Biochemist: The target is a cytosolic protein from Planococcaceae, and the sequence shown may be only one domain of it. The binder is an antibody Fv with a heavy chain (HC) and a light chain (LC), each numbered sequentially from its first residue.

Target sequence: MKLINWSYAKRYNIKATFDEFPHVVVLFRQIGGYYFIYSMKGLTPEHVPGRREYVQMEYLLNKELGQLDAYLRRKSR

Starting design: VH: EVQLQQFGAELVKPGASVKISCKASGYNLNDLEIDWVKQSHGKSLEWIGDIDFRNGLTVYNQKFKGKATLTVDKSSSTAYMELRSLTSEDTAIYYCARYKDGALDHWGQGTSVTVSS VL: DIVMTQSPSSLSVSAGEKVTMSCKSSQSLYVESIDYNFLAWYQQKPGQPPKLLISGASTRQSGVPDRFTGSGSGTDFTLTISSVQAEDLAVYYCQNDDPDGTTFGAGTKLELK

The two are predicted to dock like this:
């Protein structure tokens, strides 16, 4: 999976697209120094990301934006 | 540490406009979003809108579209709110506050706007 | 718009008493993927700006006394003060956060008897 494009949106949000889901716009929000997937536009019932693709998308965006360390620690208890 | 400086009072006539400032210091402008909040005397807080210093993108409360205009000046580290066509209903304290992680964690002292005939 | 409903509108209590106040949202503020509620509580003393007490429904901000506890999830949230002090006399506001904006509750005023 590759990150194709991203841009800033309102309220610290990021819009991004990924090669495996070319018609899906993924909306990310920022929390605790990293980005999480908040919503997706353009999903079809036949082509929905699974848990692994979801984590891949978050990994790729956070790596691109230099927030990977915060992302990898996100599940700290 | 983030500090938000507002100046205390504006006295204005009905029908005029006012532009109030919020100077930010002690932070990274590429990681700063400013929210504006209205409070009429003895009343609740009303969110007006926000602006991102990084890109100038805004969100407005529908109630304040056409009333308020939010801008930023990176060179002076200052956010501005312009209120136009002032009426007595605009008499309030106006706060700027820093948005982070779903909350407003630092607040300015507020600017009192009084609209008098 | 998300509507935030606070109750009661005012409380009058004696120092040392336990206080509980309610905040209800018209839509869920819970995001399951990060186990997080986009709900904040603020304290406003007379003549002062609001001060953030609690973010994420239950996380106390630095310097906020342990007697303040935020709880709840989804649409129903509670702020509890376990033993009210004189300096806690204020109006308390809840606030949601959504990508399209934010709204505040009408507030709960806390007074000493």
């Amino acid at each position: 999976m590759k990150l194709i494009n991203w841009s800033y949106a309102k309220r610290y949000n990021i819009k991004a697209t990924f090669d495996e889901f070319p018609h899906v716009v993924v909306l990310f929000r920022q929390i605790g120094g990293y980005y999480f997937i908040y919503s997706m536009k353009g999903l079809t019932p036949e082509h929905v990301p699974g848990r692994r693709e979801y984590v891949q998308m978050e990994y790729l965006l956070n790596k691109e934006l230099g927030q990977l360390d915060a992302y990898l620690r996100r599940k700290s208890r | 540490e983030v500090q938000l400086q507002q100046f205390g009072a504006e006295l204005v006539k009905p029908g005029a406009s006012v532009k109030i400032s919020c100077k930010a210091s002690g932070y990274n402008l590429n990681d700063l979003e400013i929210d504006w909040v209205k409070q009429s005397h003895g009343k609740s807080l009303e969110w007006i809108g926000d602006i991102d210093f990084r890109n100038g993108l805004t969100v407005y409360n529908q109630k304040f579209k056409g009333k308020a205009t939010l801008t930023v000046d990176k060179s002076s580290s200052t956010a501005y709110m312009e209120l136009r066509s002032l009426t007595s209903e605009d008499t309030a304290i106006y706060y700027c506050a820093r948005y982070k992680d779903g909350a407003l964690d630092h607040w300015g002292q507020g600017t009192s706007v009084t609209v008098s005939s | 718009d998300i509507v935030m409903t606070q109750s009661p509108s005012s409380l009058s209590v004696s120092a040392g008493e336990k206080v509980t106040m309610s905040c209800k949202s018209s839509q869920s503020l819970y995001v399951e993927s990060i186990d997080y509620n986009f709900l904040a509580w603020y304290q406003q003393k007379p003549g002062q700006p609001p001060k953030l007490l609690i973010s994420g429904a239950s996380t106390r901000q630095s310097g906020v006394p342990d007697r303040f506890t935020g709880s709840g999830s989804g649409t129903d949230f509670t702020l509890t003060i376990s033993s009210v002090q004189a300096e806690d006399l204020a109006v308390y506001y809840c606030q949601n956060d959504d990508p399209d904006g934010t709204t505040f509750g009408a507030g709960t005023k806390l007074e000493l008897k």

Every structure and every binding outcome discussed here is a computer prediction, not a laboratory measurement. The first design combines two substitutions: HC D101S in CDR-H3, an acid traded for a small neutral side chain, and LC Y36F in CDR-L1, which removes only a hydroxyl. What happens?

Structural biologist: With HC D101S/LC Y36F, predicted binding is greatly reduced, so the starting design remains the working design. There, HC D101 sits against target I31 and its side chain hydrogen-bonds to the backbone of target G32, while LC Y36 also lies on target I31. The model finds no reliable placement for the variant, so no new contacts can be read. Losing the negative charge at HC 101 may weaken the hold on G32, but the paired substitutions cannot be separated.

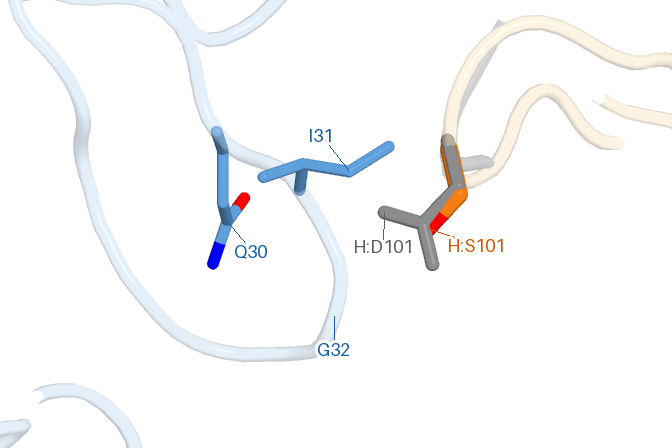
Close-up of HC D101S laid onto the earlier design's pose, with the old side chain in gray, the new one in orange and target residues Q30, I31 and G32 in blue. Throughout, dashed lines are the polar contacts of just the one model drawn; the text goes by what most predictions agree on, which may be fewer bonds.

Biochemist: The next design has HC D31N in CDR-H1, which neutralises an acid, and HC R54K in CDR-H2, which keeps a positive charge on a different side chain. How does it fare?

Structural biologist: Predicted binding is essentially unchanged with HC D31N/R54K, and the working design stays as it was. HC D31 had a backbone hydrogen bond to target Y12, which N31 does not hold steadily. HC R54 had lain across target Y8 and Y12; K54 keeps only a marginal touch on Y12. Elsewhere, LC I34 now contacts target I31 and LC T102 hydrogen-bonds to target R11. Those gains may offset the losses.

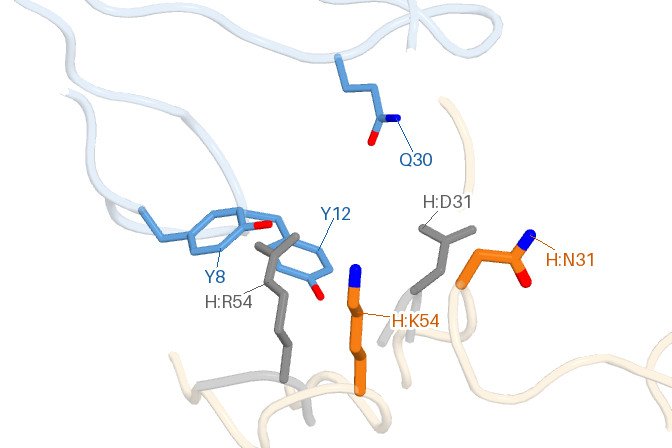
Close-up of HC R54K and HC D31N with target residues Y8, Y12 and Q30.

Biochemist: Now two aromatic residues change: HC Y99D in CDR-H3 and LC F38I in CDR-L1. What is the result?

Structural biologist: HC Y99D/LC F38I brings a large drop in predicted binding, and it is not carried forward. In the working design, HC Y99 covers target R11, and LC F38 rests on target R29, I31 and F36. The variant has no dependable predicted pose, so its replacement contacts are unknown. Both substitutions remove an aromatic ring, and that lost surface is a plausible cause, though the design doesn't show which ring matters more.

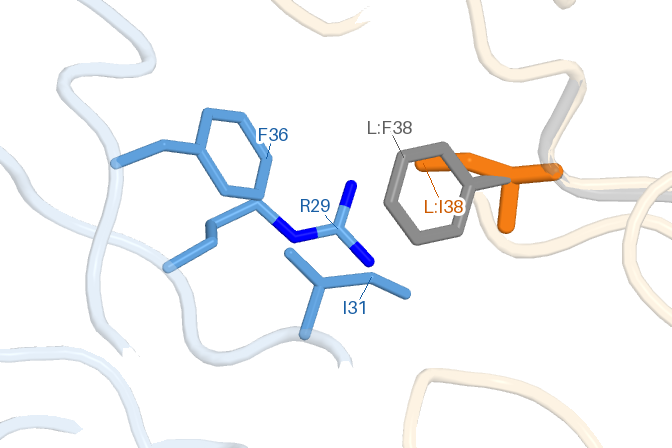
Close-up of LC F38I laid onto the earlier design's pose, with target residues R29, I31 and F36.

Biochemist: Consider HC T58S in CDR-H2, a loss of one methyl group, with HC D101Y in CDR-H3, an acid replaced by a large neutral aromatic.

Structural biologist: Predicted binding is again far lower for HC T58S/D101Y, and the working design is retained. HC T58 has no steady contact with the target to lose. HC D101 has its contact with target I31 and its side-chain hydrogen bond to the backbone of target G32. Neither new residue can be placed with confidence. As with serine, tyrosine lacks the negative charge of aspartate, which may be what this spot needs; the pairing leaves that open.

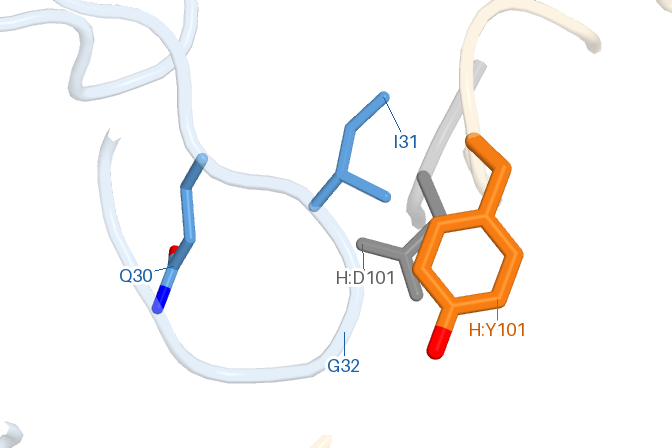
Close-up of HC D101Y with target residues Q30, I31 and G32.

Biochemist: HC D31N returns, this time with HC V59Y in CDR-H2, where a small aliphatic side chain becomes a large aromatic one. Where does that lead?

Structural biologist: With HC D31N/V59Y, predicted binding is greatly improved, and both substitutions enter the working design. HC V59 touched only target K10; Y59 covers both K10 and R11. HC N31 again lacks the backbone hydrogen bond to target Y12, but HC I34 gains one through its backbone, HC D35 hydrogen-bonds to Y12, and HC D50 packs against it. HC E33 loses packing on R11, and HC R54 loses Y12. Tyrosine's broader surface probably helps. D31N made little difference alongside R54K, which points towards V59Y without proving it.

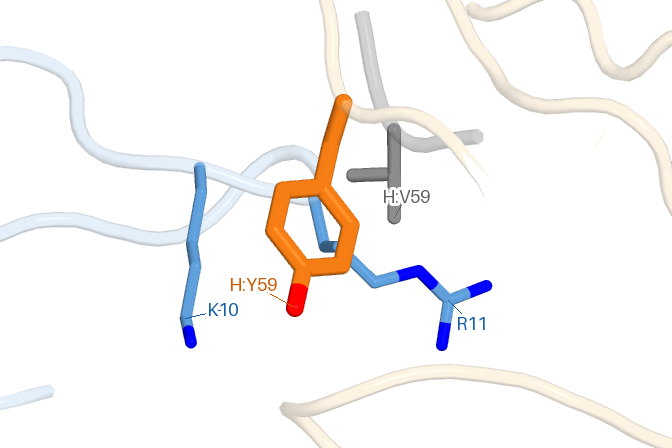
Close-up of HC V59Y with target residues K10 and R11.

Biochemist: Two neighbours in CDR-H2 change next: HC R54L, a charged side chain made greasy, and HC N55E, a neutral one made acidic.

Structural biologist: HC R54L/N55E reduces predicted binding, so neither is kept. HC R54 had packed on target Y8, and L54 only grazes it; E55 keeps the contact N55 had with Y8. HC I34 and HC D35 lose their hydrogen bonds to target Y12, and HC Y99 no longer packs there. LC T102 gains a hydrogen bond to target R11. Leucine lacks arginine's charge and length, a likely part of the problem, but N55E may contribute.

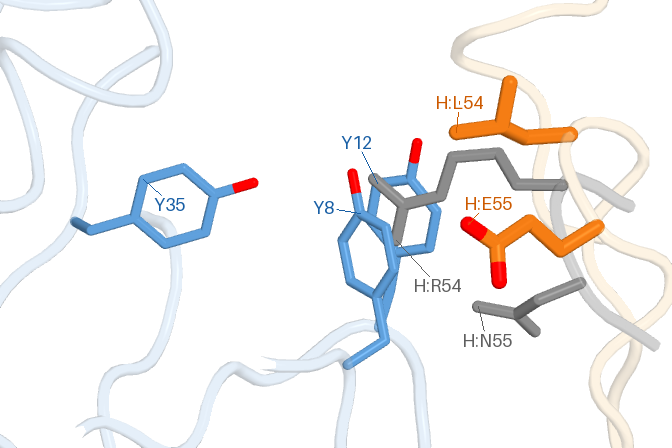
Close-up of HC R54L and HC N55E with target residues Y8, Y12 and Y35.

Biochemist: In CDR-L1, LC S33L and LC I34F put larger hydrophobic side chains side by side. Does the prediction favor them?

Structural biologist: It does not: LC S33L/I34F greatly reduces predicted binding, and the working design is unchanged. LC S33 made only slight contact with target F36, while LC I34 was settled against target I31 and F36. The variant's pose is too uncertain to show what replaces those contacts. Added bulk may be hard to fit here, but the two positions changed together.

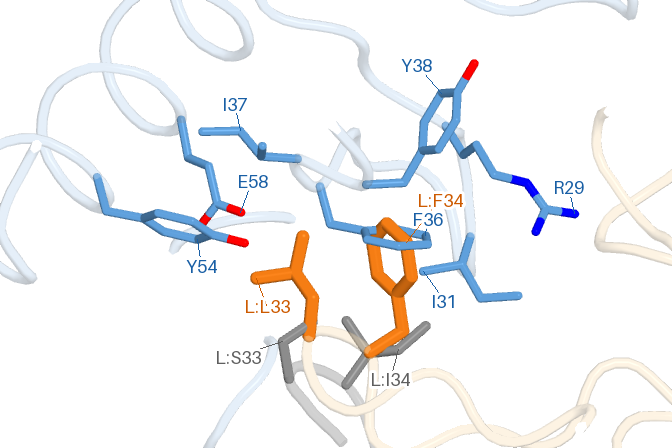
Close-up of LC I34F and LC S33L laid onto the earlier design's pose, with target residues R29, I31, F36, I37, Y38, Y54 and E58.

Biochemist: Next comes HC D35A in CDR-H1, which strips away an acid, with HC I51V in CDR-H2, a slight trim. What is the effect?

Structural biologist: Predicted binding is reduced by HC D35A/I51V, and the working design is kept. HC D35 had a salt bridge with target R11 and a hydrogen bond to target Y12; A35 makes no steady contact. HC I51 only grazed Y12, and V51 loses even that. HC I34's backbone hydrogen bond to Y12 and HC D50's packing there vanish, as does HC L57's contact with target Y8. New contacts from HC E33 and LC T102 to R11, and from HC R54 to Y12, don't compensate. Removing a negative charge beside R11 is the likeliest reason.

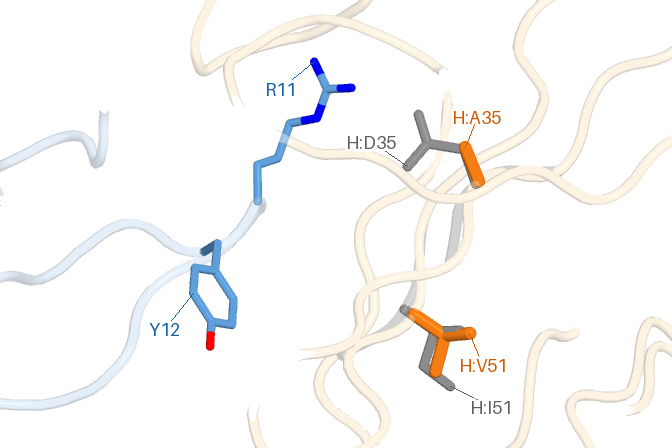
Close-up of HC D35A and HC I51V with target residues R11 and Y12.

Biochemist: HC E33W in CDR-H1 replaces an acid with the largest aromatic side chain, and LC D98H in CDR-L3 replaces another acid with a polar ring.

Structural biologist: HC E33W/LC D98H improves predicted binding, and both join the working design. HC E33 packed on target Y12; W33 does so too and reaches target Q30. LC D98 had a backbone hydrogen bond to target R11, whereas H98 hydrogen-bonds to target Y38. HC D52 loses its packing on Y12. The wider reach of tryptophan and the new polar contact of histidine could each help, but this design can't divide the credit.

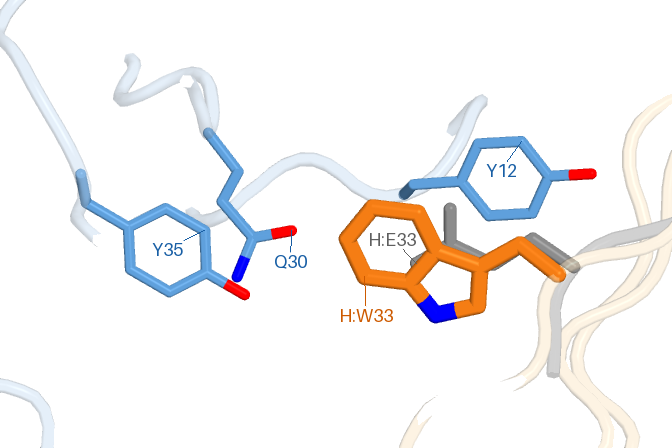
Close-up of HC E33W with target residues Y12, Q30 and Y35.

Biochemist: Now HC Y99F in CDR-H3 removes a hydroxyl but keeps the ring, and LC P99L in CDR-L3 swaps a rigid residue for a flexible one.

Structural biologist: Predicted binding falls sharply with HC Y99F/LC P99L, which is set aside. HC Y99 had covered target R11 and Y12; F99 keeps only Y12. LC L99 retains all of P99's contacts, with target L27, R29 and Y38. HC D50 and LC T102 stop packing on R11, and LC H98 trades its hydrogen bond to Y38 for a backbone one to R11, where LC G101 adds another. The weaker cover over R11 may matter, but these contacts don't fully explain so large a fall.

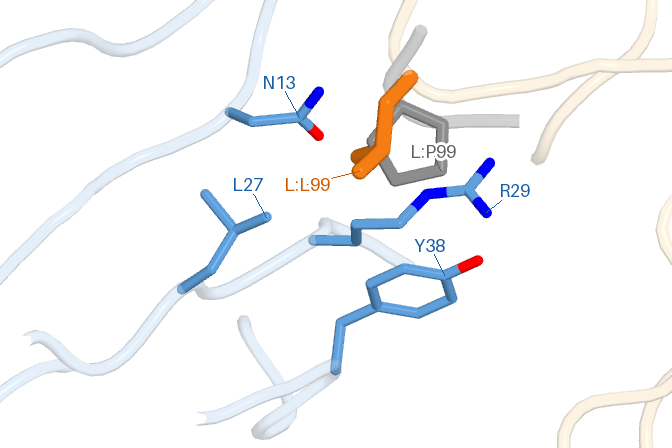
Close-up of LC P99L with target residues N13, L27, R29 and Y38.

Biochemist: Two charge changes follow: HC I51E in CDR-H2 adds an acid, and HC D101R in CDR-H3 reverses the charge.

Structural biologist: HC I51E/D101R causes a large loss of predicted binding, and the working design stands. HC I51 was only lightly touching target Y12, but HC D101 held target I31 and the backbone of target G32. With no trustworthy pose, the new contacts can't be described. Arginine, like serine and tyrosine earlier, doesn't supply aspartate's negative charge, which probably contributes; I51E could also be harmful.

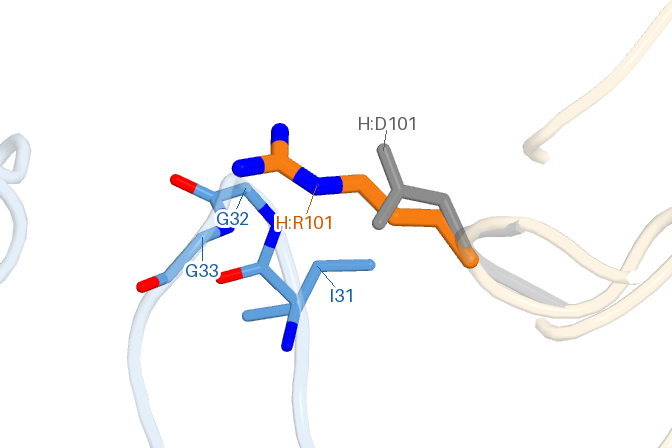
Close-up of HC D101R laid onto the earlier design's pose, with target residues I31, G32 and G33.

Biochemist: What of HC W33E in CDR-H1, which restores the original acid, with HC Y99K in CDR-H3, an aromatic replaced by a positive charge?

Structural biologist: This pair, HC W33E/Y99K, reduces predicted binding and isn't adopted. HC E33 keeps target Y12 but gives up Q30. HC Y99 had packed on target R11 and Y12; K99 instead places a positive charge near R11, and that repulsion is a reasonable explanation. HC D35 loses its salt bridge with R11 and its hydrogen bond to Y12, and HC I34 loses its backbone bond there. New Y12 contacts from HC N30, D52 and R54 don't make up the difference.

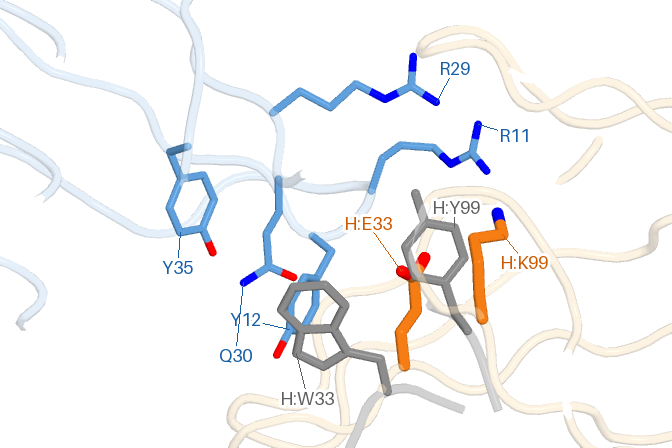
Close-up of HC W33E and HC Y99K with target residues R11, Y12, R29, Q30 and Y35.

Biochemist: Two earlier changes are now reversed together: HC Y59V in CDR-H2 and LC H98D in CDR-L3.

Structural biologist: Reversing them with HC Y59V/LC H98D greatly reduces predicted binding, so Y59 and H98 remain in the working design. HC Y59 spanned target K10 and R11, while V59 reaches only K10. LC H98's hydrogen bond to target Y38 disappears; D98 is left with faint contacts to R11, R29 and Y38. HC D52 regains packing on target Y12. Valine's smaller surface likely costs something, in keeping with the earlier gain, though the histidine is lost at the same time.

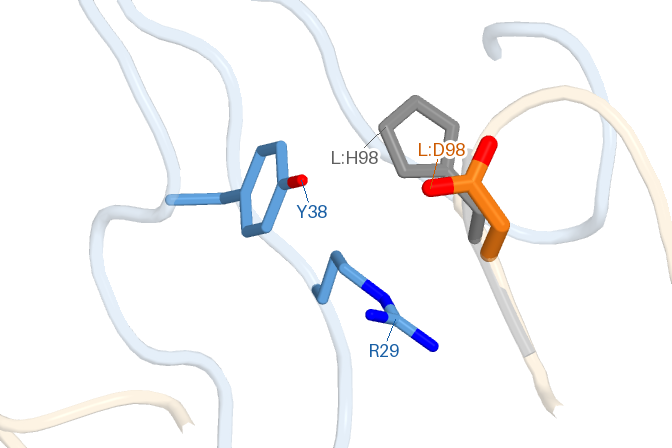
Close-up of LC H98D with target residues R29 and Y38.

Biochemist: HC W33G in CDR-H1 removes the whole tryptophan side chain, and HC I51S in CDR-H2 makes a greasy residue small and polar. How does the prediction respond?

Structural biologist: Predicted binding is improved by HC W33G/I51S, and both are carried forward. HC W33 had packed on target Y12 and Q30, and G33 scarcely meets Y12. HC S51 touches Y12 as lightly as I51 did. Meanwhile, HC D52 packs on Y12, and the side chain of HC R54 hydrogen-bonds to the backbone of Y12 and to target Y35. Removing the bulky ring may give R54 room to reach them. Tryptophan is evidently not essential at HC 33, but I51S may share the credit.

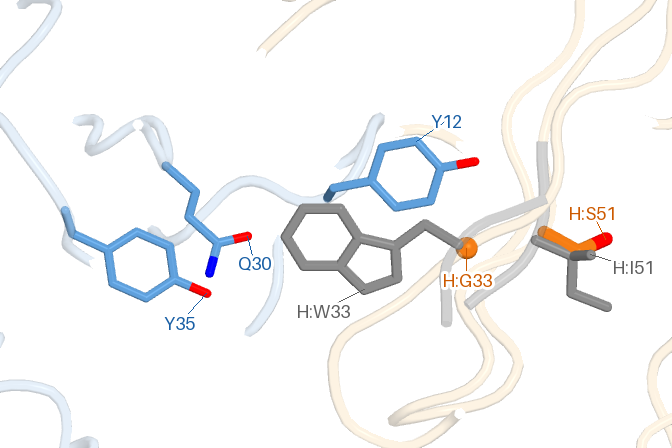
Close-up of HC W33G and HC I51S with target residues Y12, Q30 and Y35.

Biochemist: HC Y99S in CDR-H3 shrinks an aromatic, while LC I34Y in CDR-L1 introduces one. Do they balance?

Structural biologist: They don't: HC Y99S/LC I34Y reduces predicted binding, and the working design holds. HC S99 still meets target Y12 but loses R11. LC Y34 keeps I34's contacts with target I31 and F36, then adds packing and a hydrogen bond to target Y34. LC S33, F38 and D97 also gain contacts, with target I37, Y38 and R29 respectively, while LC H98 loses its hydrogen bond to Y38. Serine's lack of an aromatic surface over R11 may outweigh the additions, but the contact changes alone don't settle it.

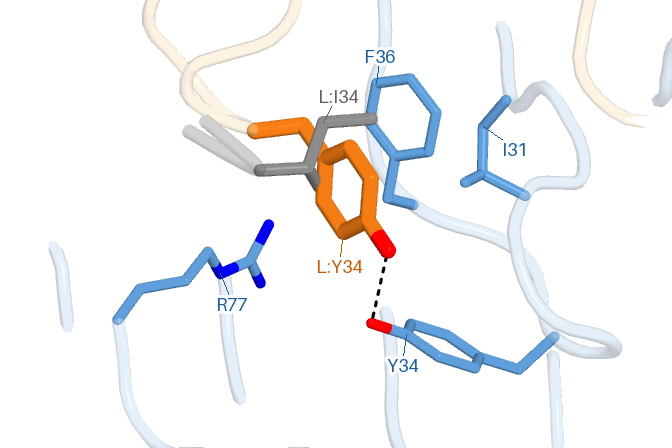
Close-up of LC I34Y with target residues I31, Y34, F36 and R77.

Biochemist: In CDR-H2, HC S51Y adds a large aromatic and HC N55M replaces a polar side chain with a flexible hydrophobic one.

Structural biologist: HC S51Y/N55M leaves predicted binding about level, so the working design keeps S51 and N55. HC Y51 touches target Y12 as lightly as S51 did, and HC M55 still packs on target Y8. HC D50 loses its packing on target R11. With the direct contacts nearly the same, little change is unsurprising.

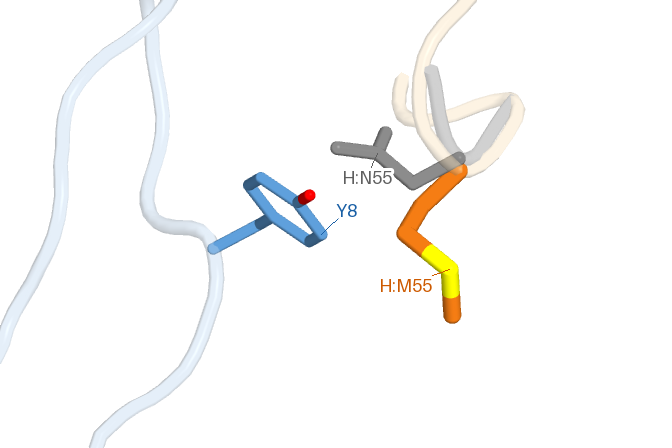
Close-up of HC N55M with target residue Y8.

Biochemist: HC N55F now places an aromatic at that CDR-H2 position, alongside HC Y59V. What does the model say?

Structural biologist: Predicted binding is reduced with HC N55F/Y59V, and neither substitution is retained. HC F55 extends the contact with target Y8 to W6 and I14, and HC V59 keeps Y59's contact with K10. However, HC R54 loses its packing on Y8 and its hydrogen bond to the backbone of target Y12, and LC H98 loses target Y38. HC D52 gains Y8. The larger ring at HC 55 may disturb R54, while valine again offers less surface at HC 59.

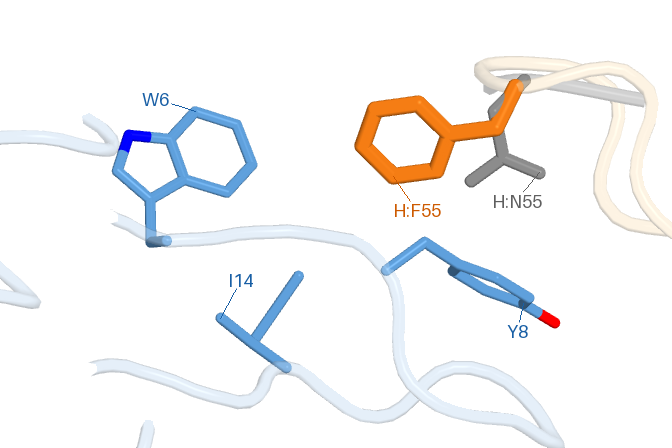
Close-up of HC N55F with target residues W6, Y8 and I14.

Biochemist: Which design is the overall best, and what does it carry?

Structural biologist: It is the working design with HC D31N, E33G, I51S and V59Y, plus LC D98H. Its predicted binding is greatly improved over the start.

Final design: VH: EVQLQQFGAELVKPGASVKISCKASGYNLNNLGIDWVKQSHGKSLEWIGDSDFRNGLTYYNQKFKGKATLTVDKSSSTAYMELRSLTSEDTAIYYCARYKDGALDHWGQGTSVTVSS VL: DIVMTQSPSSLSVSAGEKVTMSCKSSQSLYVESIDYNFLAWYQQKPGQPPKLLISGASTRQSGVPDRFTGSGSGTDFTLTISSVQAEDLAVYYCQNDHPDGTTFGAGTKLELK

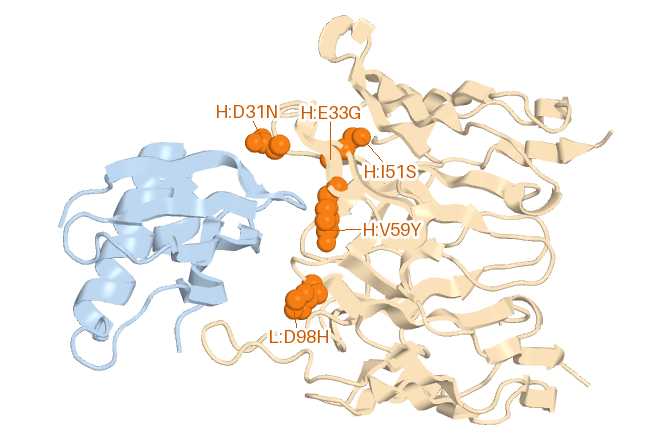
The whole final complex, with the target in pale blue, the binder in pale orange and the side chains that differ from the start as orange spheres.

Biochemist: So what does this target want from a binder?

Structural biologist: The predictions favor acids around target R11. HC D35 and D50 and LC D97 all form salt bridges there; D35A did poorly, though paired, while D50 and D97 were never varied. HC D101 is best left as aspartate: serine, tyrosine and arginine all accompanied large losses.

Around those acids, aromatic cover appears useful. Tyrosine is favored at HC 59, with one large gain on arrival and two losses on reversal, always in company. HC Y99 should stay, since aspartate, phenylalanine, lysine and serine all appeared in weaker designs. On the light chain, keep F38 and I34 against target I31 and F36; bulkier aromatics at 34 were not rewarded. Histidine at LC 98 is favored for its reach to target Y38, again with shared credit.

At HC 54, a long, positive side chain suits target Y8, Y12 and Y35: lysine was tolerated, while leucine came with a loss. HC 33 can be small, and HC 51 accepts serine or tyrosine. At HC 55, asparagine or methionine looks safer than glutamate or phenylalanine. The main things to avoid are a positive charge facing R11, the loss of D101, and extra contacts bought by disturbing R54 or H98.